# Minibinder design review: a Pseudomonas tail fiber assembly protein

The target is a tail fiber assembly protein from the Pseudomonas aeruginosa group, or possibly one domain of it.

Target sequence: MGVRLMSQYARIFDGKVAELFETDGDITEMFHPDLIWIEIPSGLNVSIDWTWSADSGFSAPAAPTPQEIKYKALTERSALLIWAGQQIAPLQDAVDLDEATEAELVKLKEWKQYRVSLSRLDQQAGWPADIQWPVAPEVD

The site combines a strand surface bearing charged and aromatic side chains with a short helix and the loop that follows it. A 79-residue minibinder meets it through its third and fourth helices.

Starting binder: SREETRAQLREIFAIIESHIEKGELEKALEVLEEAKAEFKDEESKLFFKSIEMTIKQALKDGDKEKALRMVRDNVPLLD

Predicted starting complex, target first:
């Protein structure tokens, strides 16, 4: 039989599916040999971020636990708080030096209001599972 | 030396990664082709094979994120 069938492969990185690849060729000849490619069983609909181990095979991502949901929300808030601080600092410097333009005063208030809203996210009824994220000011 | 080669490849892969992030896949491939011409040892060729395949696939499919992950995942193999 001379017909080559297409096989589906998952590249595994750090225990997770990083990439999907379909080929009728020898995947060990196509990529660096230390990369991990696992053939996906026929009929299994594997996606990015599924997990894989030699013991368990492919597993769909579990629904996040309440603790994982909270951690993700805290991490996102922390990144946005840092970003807001970076926007505020030069505007506040301009105010402190008596050099702020009217536009800078408006932007400073907008960014400070945004940062206050972020700091109070944990007061929302939906926190941390259903967050109403404040809208950031436009960056010039 | 092998260590010097690996350091140069890390720098080259960083440049390739930057081009891919910007969606400049043709430029990423040009950098790779220059590296292939300079580094002809068998170990370097293993890295180029993976990265070339992925960049060429990204050009065909328009999926730069797949190419970006492949390049990033190859960097630890240089250690």
């Amino acid at each position: 039989m001379g017909v080559r069938l297409m096989s589906q492969y998952a590249r595994i990185f750090d225990g997770k599916v990083a990439e999907l690849f379909e080929t009728d060729g020898d995947i060990t000849e196509m990529f660096h040999p230390d990369l991990i490619w696992i053939e996906i069983p026929s009929g299994l609909n594997v996606s990015i971020d599924w997990t894989w181990s030699a013991d368990s095979g492919f597993s769909a991502p579990a629904a996040p636990t309440p603790q994982e949901i909270k951690y993700k929300a805290l991490t996102e808030r922390s990144a946005l708080l840092i970003w807001a601080g970076q926007q505020i600092a030069p505007l506040q410097d301009a105010v402190d030096l008596d050099e702020a333009t009217e536009a800078e005063l408006v932007k400073l208030k907008e960014w400070k209001q945004y940062r206050v809203s972020l700091s109070r996210l944990d007061q929302q009824a939906g926190w941390p599972a259903d967050i109403q994220w404040p809208v950031a000011p436009e960056v010039d | 030396s092998r260590e010097e080669t690996r350091a140069q490849l890390r720098e080259i892969f960083a440049i390739i990664e930057s081009h891919i992030e910007k969606g400049e896949l043709e430029k990423a491939l040009e950098v790779l082709e220059e590296a292939k011409a300079e580094f002809k040892d068998e170990e370097s060729k293993l890295f180029f094979k993976s990265i070339e395949m992925t960049i060429k696939q990204a050009l065909k499919d328009g999926d730069k994120e797949k190419a970006l992950r492949m390049v990033r995942d190859n960097v630890p193999l240089l250690d």

Binder helix 3 lies along target Glu29 to Pro33 and reaches Phe21. Helix 4 covers target Arg11, Phe13, Ala18 and Glu19 on the strands, plus part of the loop from Phe31 to Leu35. Nothing here is measured in a lab: structures and outcomes are all computed predictions.

## The end of helix 4

The first trial makes the replacement N74Q, where binder Asn74 only grazes target His32 and Leu35. If N74Q is tested, it should come out ahead of the starting design, and it becomes the running best. Gln74 grazes the same residues, so the contacts do not explain the gain.

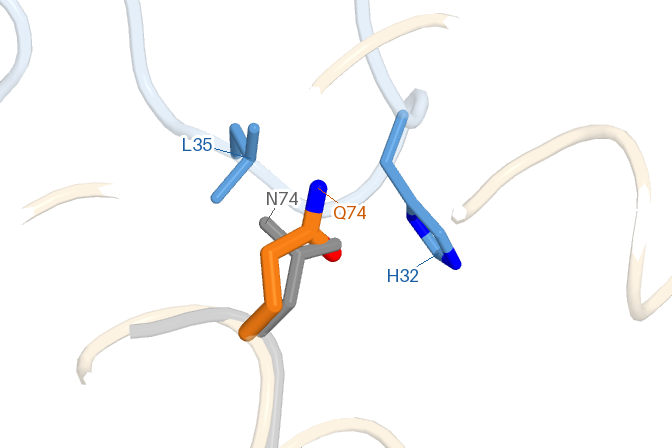
N74Q beside target His32 and Leu35, with the old side chain gray, the new one orange and target residues blue. These views use one predicted model apiece and draw its polar contacts as dashes; the discussion ignores those that don't recur across predictions.

P76S replaces binder Pro76, which lightly touches target Phe13. When it is introduced into the running best, predicted binding declines sharply. The variant cannot be placed on the target with confidence. Proline's constrained backbone may shape the end of helix 4 in a way serine cannot.

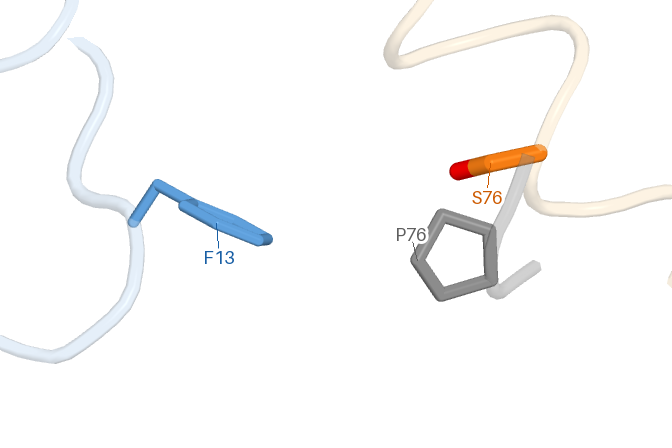
P76S beside target Phe13.

## Around target Phe31

M53N changes binder Met53, which rests on target Phe21, Met30 and Phe31 from helix 3. With M53N, predicted affinity falls steeply, and Met53 stays. No reliable pose emerges, probably because a short, polar amide covers this hydrophobic patch poorly.

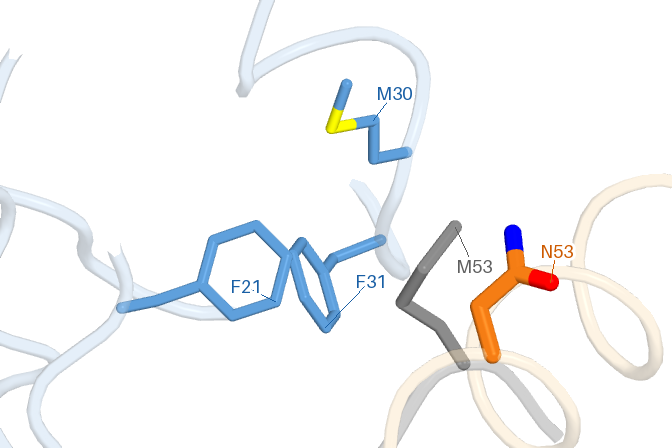
M53N laid onto the earlier design's pose, with target Phe21, Met30 and Phe31.

M70R alters binder Met70, which sits against target Arg11, Phe31 and Leu35 from helix 4. If tested, it should finish ahead of the running best, and it is carried forward to give N74Q+M70R. Arg70 keeps the Phe31 contact and forms a salt bridge with target Glu19, which plausibly outweighs lying near the like charge of Arg11.

Other contacts adjust too. Binder Ser50 now packs against target His32, and binder Arg69 settles on target Ala18, close to Arg11. Binder Leu46 loses target His32, and binder Met53 loses target Phe21.

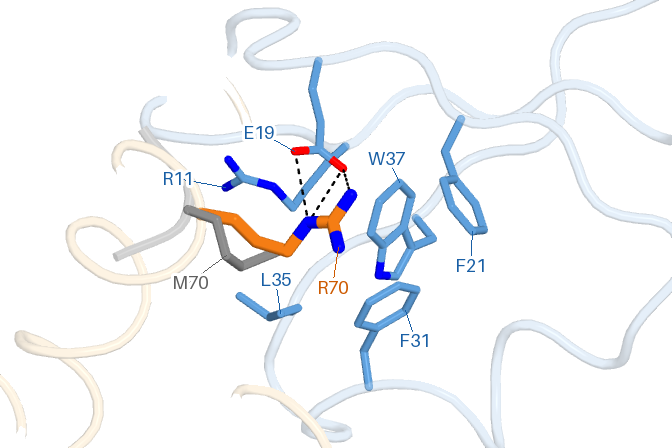
M70R among target Arg11, Glu19, Phe21, Phe31, Leu35 and Trp37.

T54N replaces binder Thr54, a helix 3 residue that just reaches target Phe31. When it enters the running best, modelled binding weakens greatly. There is no dependable pose to inspect. So faint a contact hardly explains the loss, and threonine may instead support the binder's own packing.

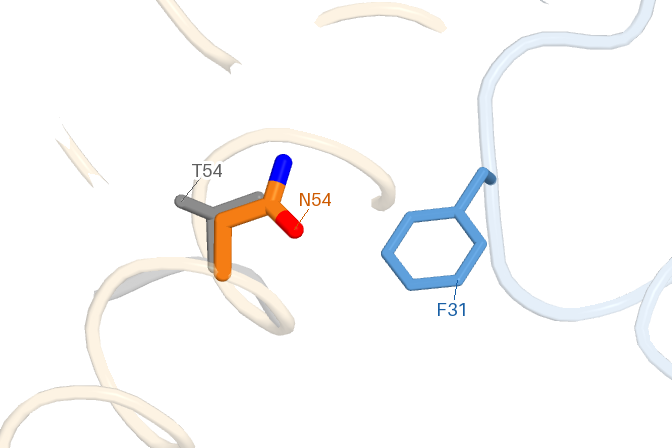
T54N laid onto the earlier design's pose, beside target Phe31.

M53P returns to binder Met53, now in contact with target Met30 and Phe31. With proline here, expected affinity drops far below that of the running best. The complex is no longer confidently modelled. Proline removes both the long side chain and a backbone hydrogen-bond donor, so it likely distorts helix 3.

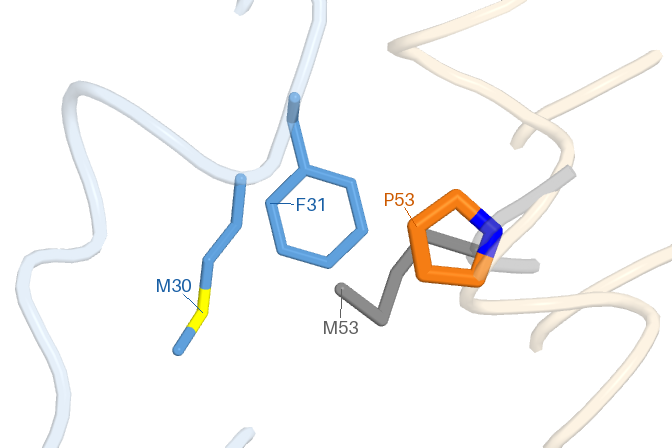
M53P laid onto the earlier design's pose, with target Met30 and Phe31.

## The strand surface and the adjoining hydrophobic patch

R69K changes binder Arg69, which lies on target Ala18 near Arg11. If R69K is tested, it should land far behind the running best. Lys69 still meets Ala18, while binder Arg70 gains packing against target Glu19 and binder Gln57 loses target Phe21. Since the charge is unchanged, arginine's reach or its flat guanidinium group may be what matters.

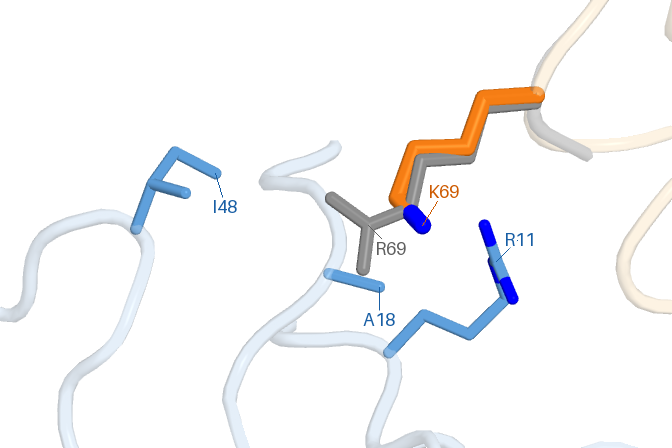
R69K with target Arg11, Ala18 and Ile48.

R69F puts an uncharged ring at the same binder position, where arginine contacts target Ala18. When it is introduced, computed binding declines severely, and Arg69 is retained. No trustworthy pose results. Together with the lysine trial, this suggests that neither positive charge nor a large, flat group alone substitutes for arginine.

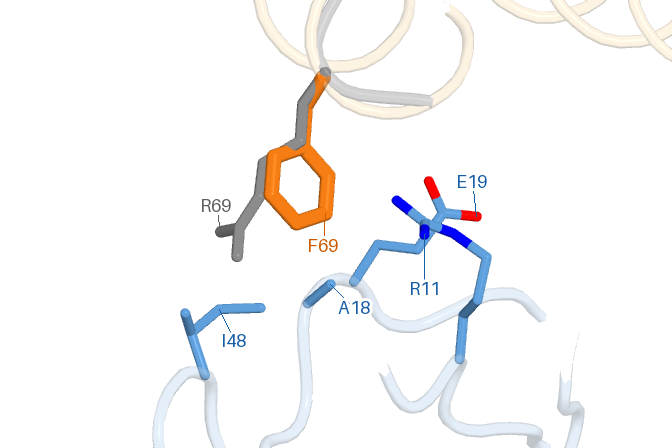
R69F laid onto the earlier design's pose, with target Arg11, Ala18, Glu19 and Ile48.

M53Q exchanges binder Met53, still against target Met30 and Phe31, for a side chain of similar length. With M53Q, predicted affinity falls a long way. The binder's placement becomes uncertain, as it does with asparagine and proline. Length alone appears insufficient, and the patch probably needs methionine's nonpolar surface.

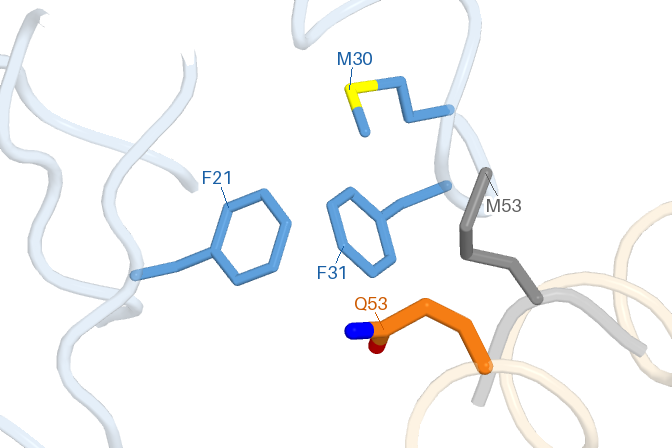
M53Q with target Phe21, Met30 and Phe31.

D73S replaces binder Asp73, which touches target Arg11 and Phe13 and forms a salt bridge with that arginine. If tested, it should trail the running best by a wide margin. The prediction offers no convincing pose. Serine cannot supply the salt bridge, which may be especially valuable with binder Arg69 and Arg70 both close to target Arg11.

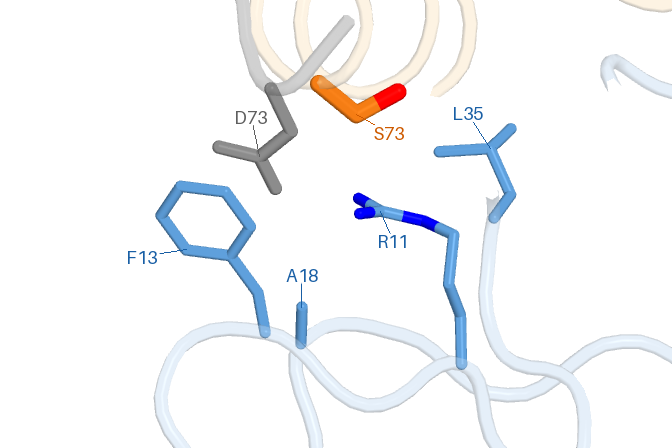
D73S laid onto the earlier design's pose, with target Arg11, Phe13, Ala18 and Leu35.

## From target Pro33 across to Arg11

L46K changes binder Leu46, which contacts target Pro33 from helix 3. When it is introduced, predicted binding improves, and the running best becomes N74Q+M70R+L46K. Lys46 lies against both His32 and Pro33, and binder Lys66 gains a hydrogen bond to the backbone of target Leu20. The recovered His32 contact and that distant bond may reflect a better seating of the whole binder.

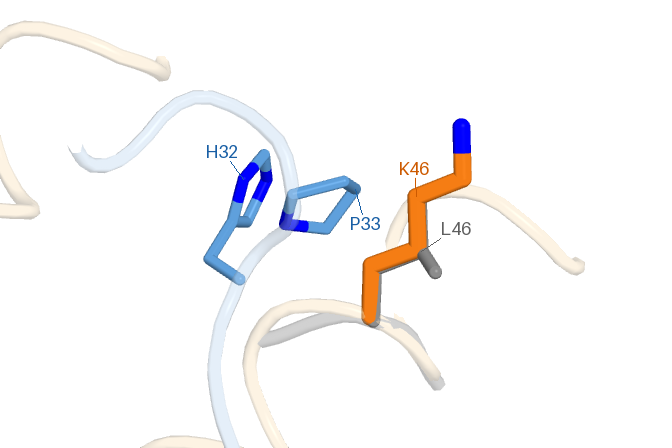
L46K beside target His32 and Pro33.

D73W places tryptophan at binder Asp73, the neighbor of target Phe13 and salt-bridge partner of Arg11. With D73W, modelled affinity falls heavily, so Asp73 remains. No pose is assigned with confidence. A small polar residue and a large aromatic one fare alike, which points to the missing carboxylate as the shared cause.

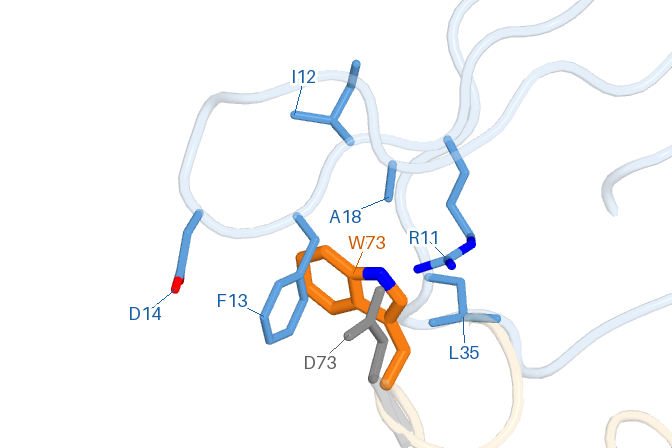
D73W laid onto the earlier design's pose, with target Arg11, Ile12, Phe13, Asp14, Ala18 and Leu35.

L77G replaces binder Leu77, which nestles against target His32, Asp34 and Leu35. If L77G is tested, it should come out far behind the running best. Gly77 merely brushes Asp34. Binder Lys66 also loses its bond to target Leu20, and binder Arg70 and Pro76 lose their packing against target Arg11 and Phe13, respectively. Leucine likely anchors helix 4 on the loop, and glycine may also loosen the helix itself.

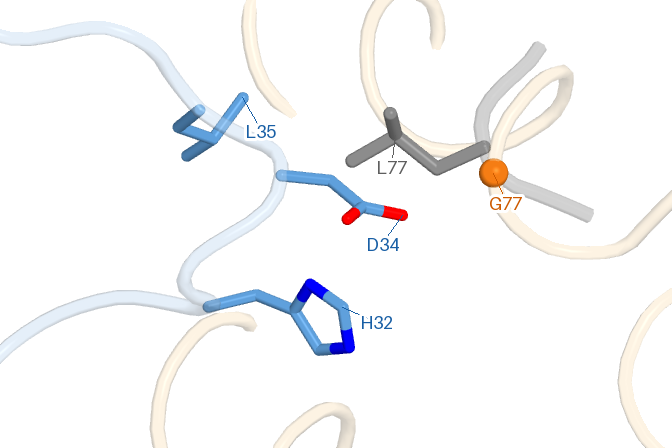
L77G with target His32, Asp34 and Leu35.

R70M restores the starting residue at binder Arg70, which touches target Arg11 and Phe31 and pairs with Glu19. When methionine returns, expected binding declines steeply, and Arg70 is kept. Met70 contacts Arg11, Phe31 and Leu35 but makes no salt bridge. Binder Arg69 regains a hydrogen bond to the backbone of target Ala18, while binder Ser50 loses its packing against target His32 and binder Lys66 its bond to target Leu20. Both directions of this exchange support a role for the Glu19 pairing.

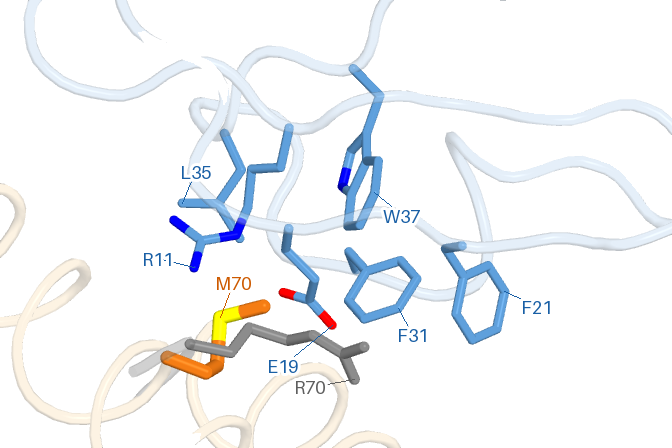
R70M among target Arg11, Glu19, Phe21, Phe31, Leu35 and Trp37.

## Target His32 and the binder's connecting loop

K46T puts a short, neutral side chain at binder Lys46, which rests on target His32 and Pro33. With K46T, predicted affinity stays about where it was, and the running best keeps lysine. Thr46 holds both contacts, although binder Met53 loses target Met30. Positive charge therefore seems unnecessary at this position.

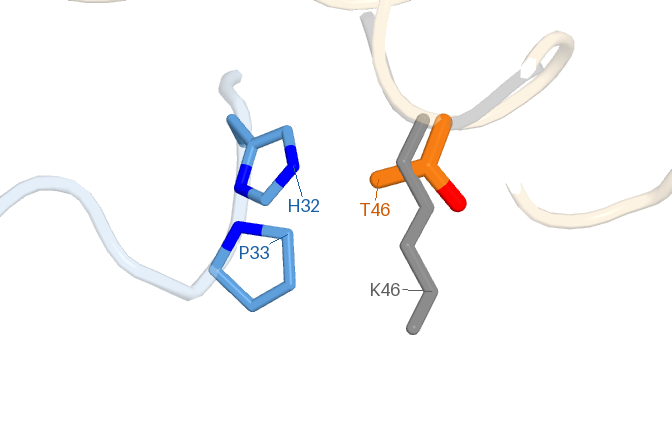
K46T beside target His32 and Pro33.

F47M replaces binder Phe47, which lies against target His32. If tested, it should finish far short of the running best. Met47 still touches His32, but binder Lys66 loses its bond to target Leu20 and binder Pro76 loses target Phe13. The rigid aromatic ring may set the binder's orientation better than a flexible chain does.

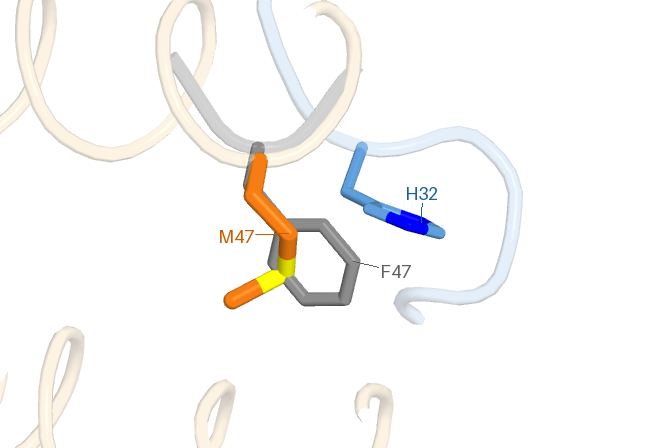
F47M beside target His32.

G62P changes binder Gly62, which sits in the loop between helices 3 and 4 and has no consistent target contact. When it is introduced, computed binding declines greatly, and glycine stays. Pro62 makes no lasting contact either, but the binder shifts on the target. Binder Lys46 leaves target His32 and Pro33, and binder Phe47 leaves His32. Binder Met53, Gln57 and Arg70 pick up target His32, Phe31 and Leu35, respectively. The loop probably needs a backbone shape that glycine allows and proline does not.

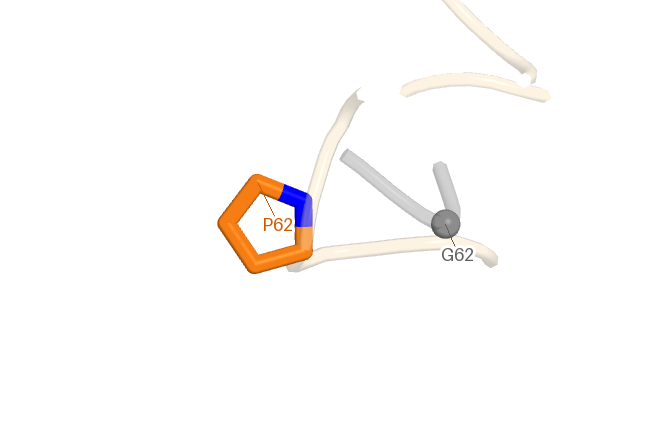
G62P with the old binder laid onto the new pose and no target residue near enough to be drawn.

## The whole interface

The best design overall is L46K+M70R+N74Q. It is predicted to bind far better than the starting design, and its interface is modelled with confidence.

Final binder: SREETRAQLREIFAIIESHIEKGELEKALEVLEEAKAEFKDEESKKFFKSIEMTIKQALKDGDKEKALRRVRDQVPLLD

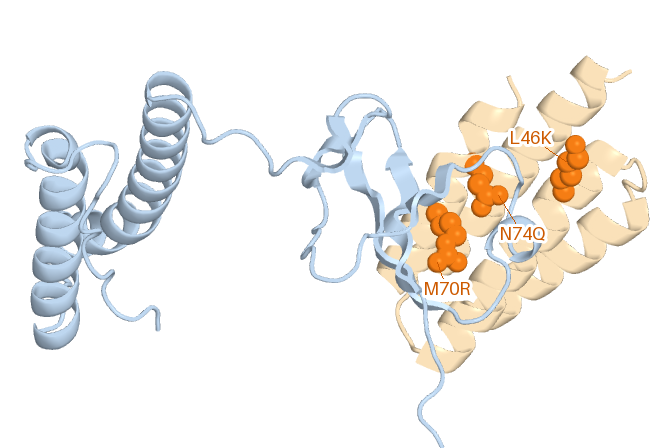
The final complex, with the target pale blue, the binder pale orange and side chains that differ from the start as orange spheres.

On the target's strands, the predictions favor complementary charges: binder Arg70 for target Glu19, and binder Asp73 for target Arg11. Over target Ala18, they prefer arginine at binder position 69 to lysine or phenylalanine.

Along the target's helix and loop, they favor an aromatic binder Phe47 against His32, a nonpolar Met53 against Phe31, and a bulky aliphatic Leu77 against His32, Asp34 and Leu35. Binder position 46 accepts lysine or threonine, and position 74 does better with glutamine than asparagine. Binder Lys49, Ser50 and Lys66 hydrogen-bond to the target backbone and Gln57 covers target Phe21, though no trial varies them.

The predictions argue against amides or proline at binder position 53, methionine at 47 or 70, glycine at 77, and removal of the acid at 73. They also favor keeping binder Thr54, Gly62 and Pro76, where the replacements tried are costly even though the original residues touch the target little or not at all in those trials.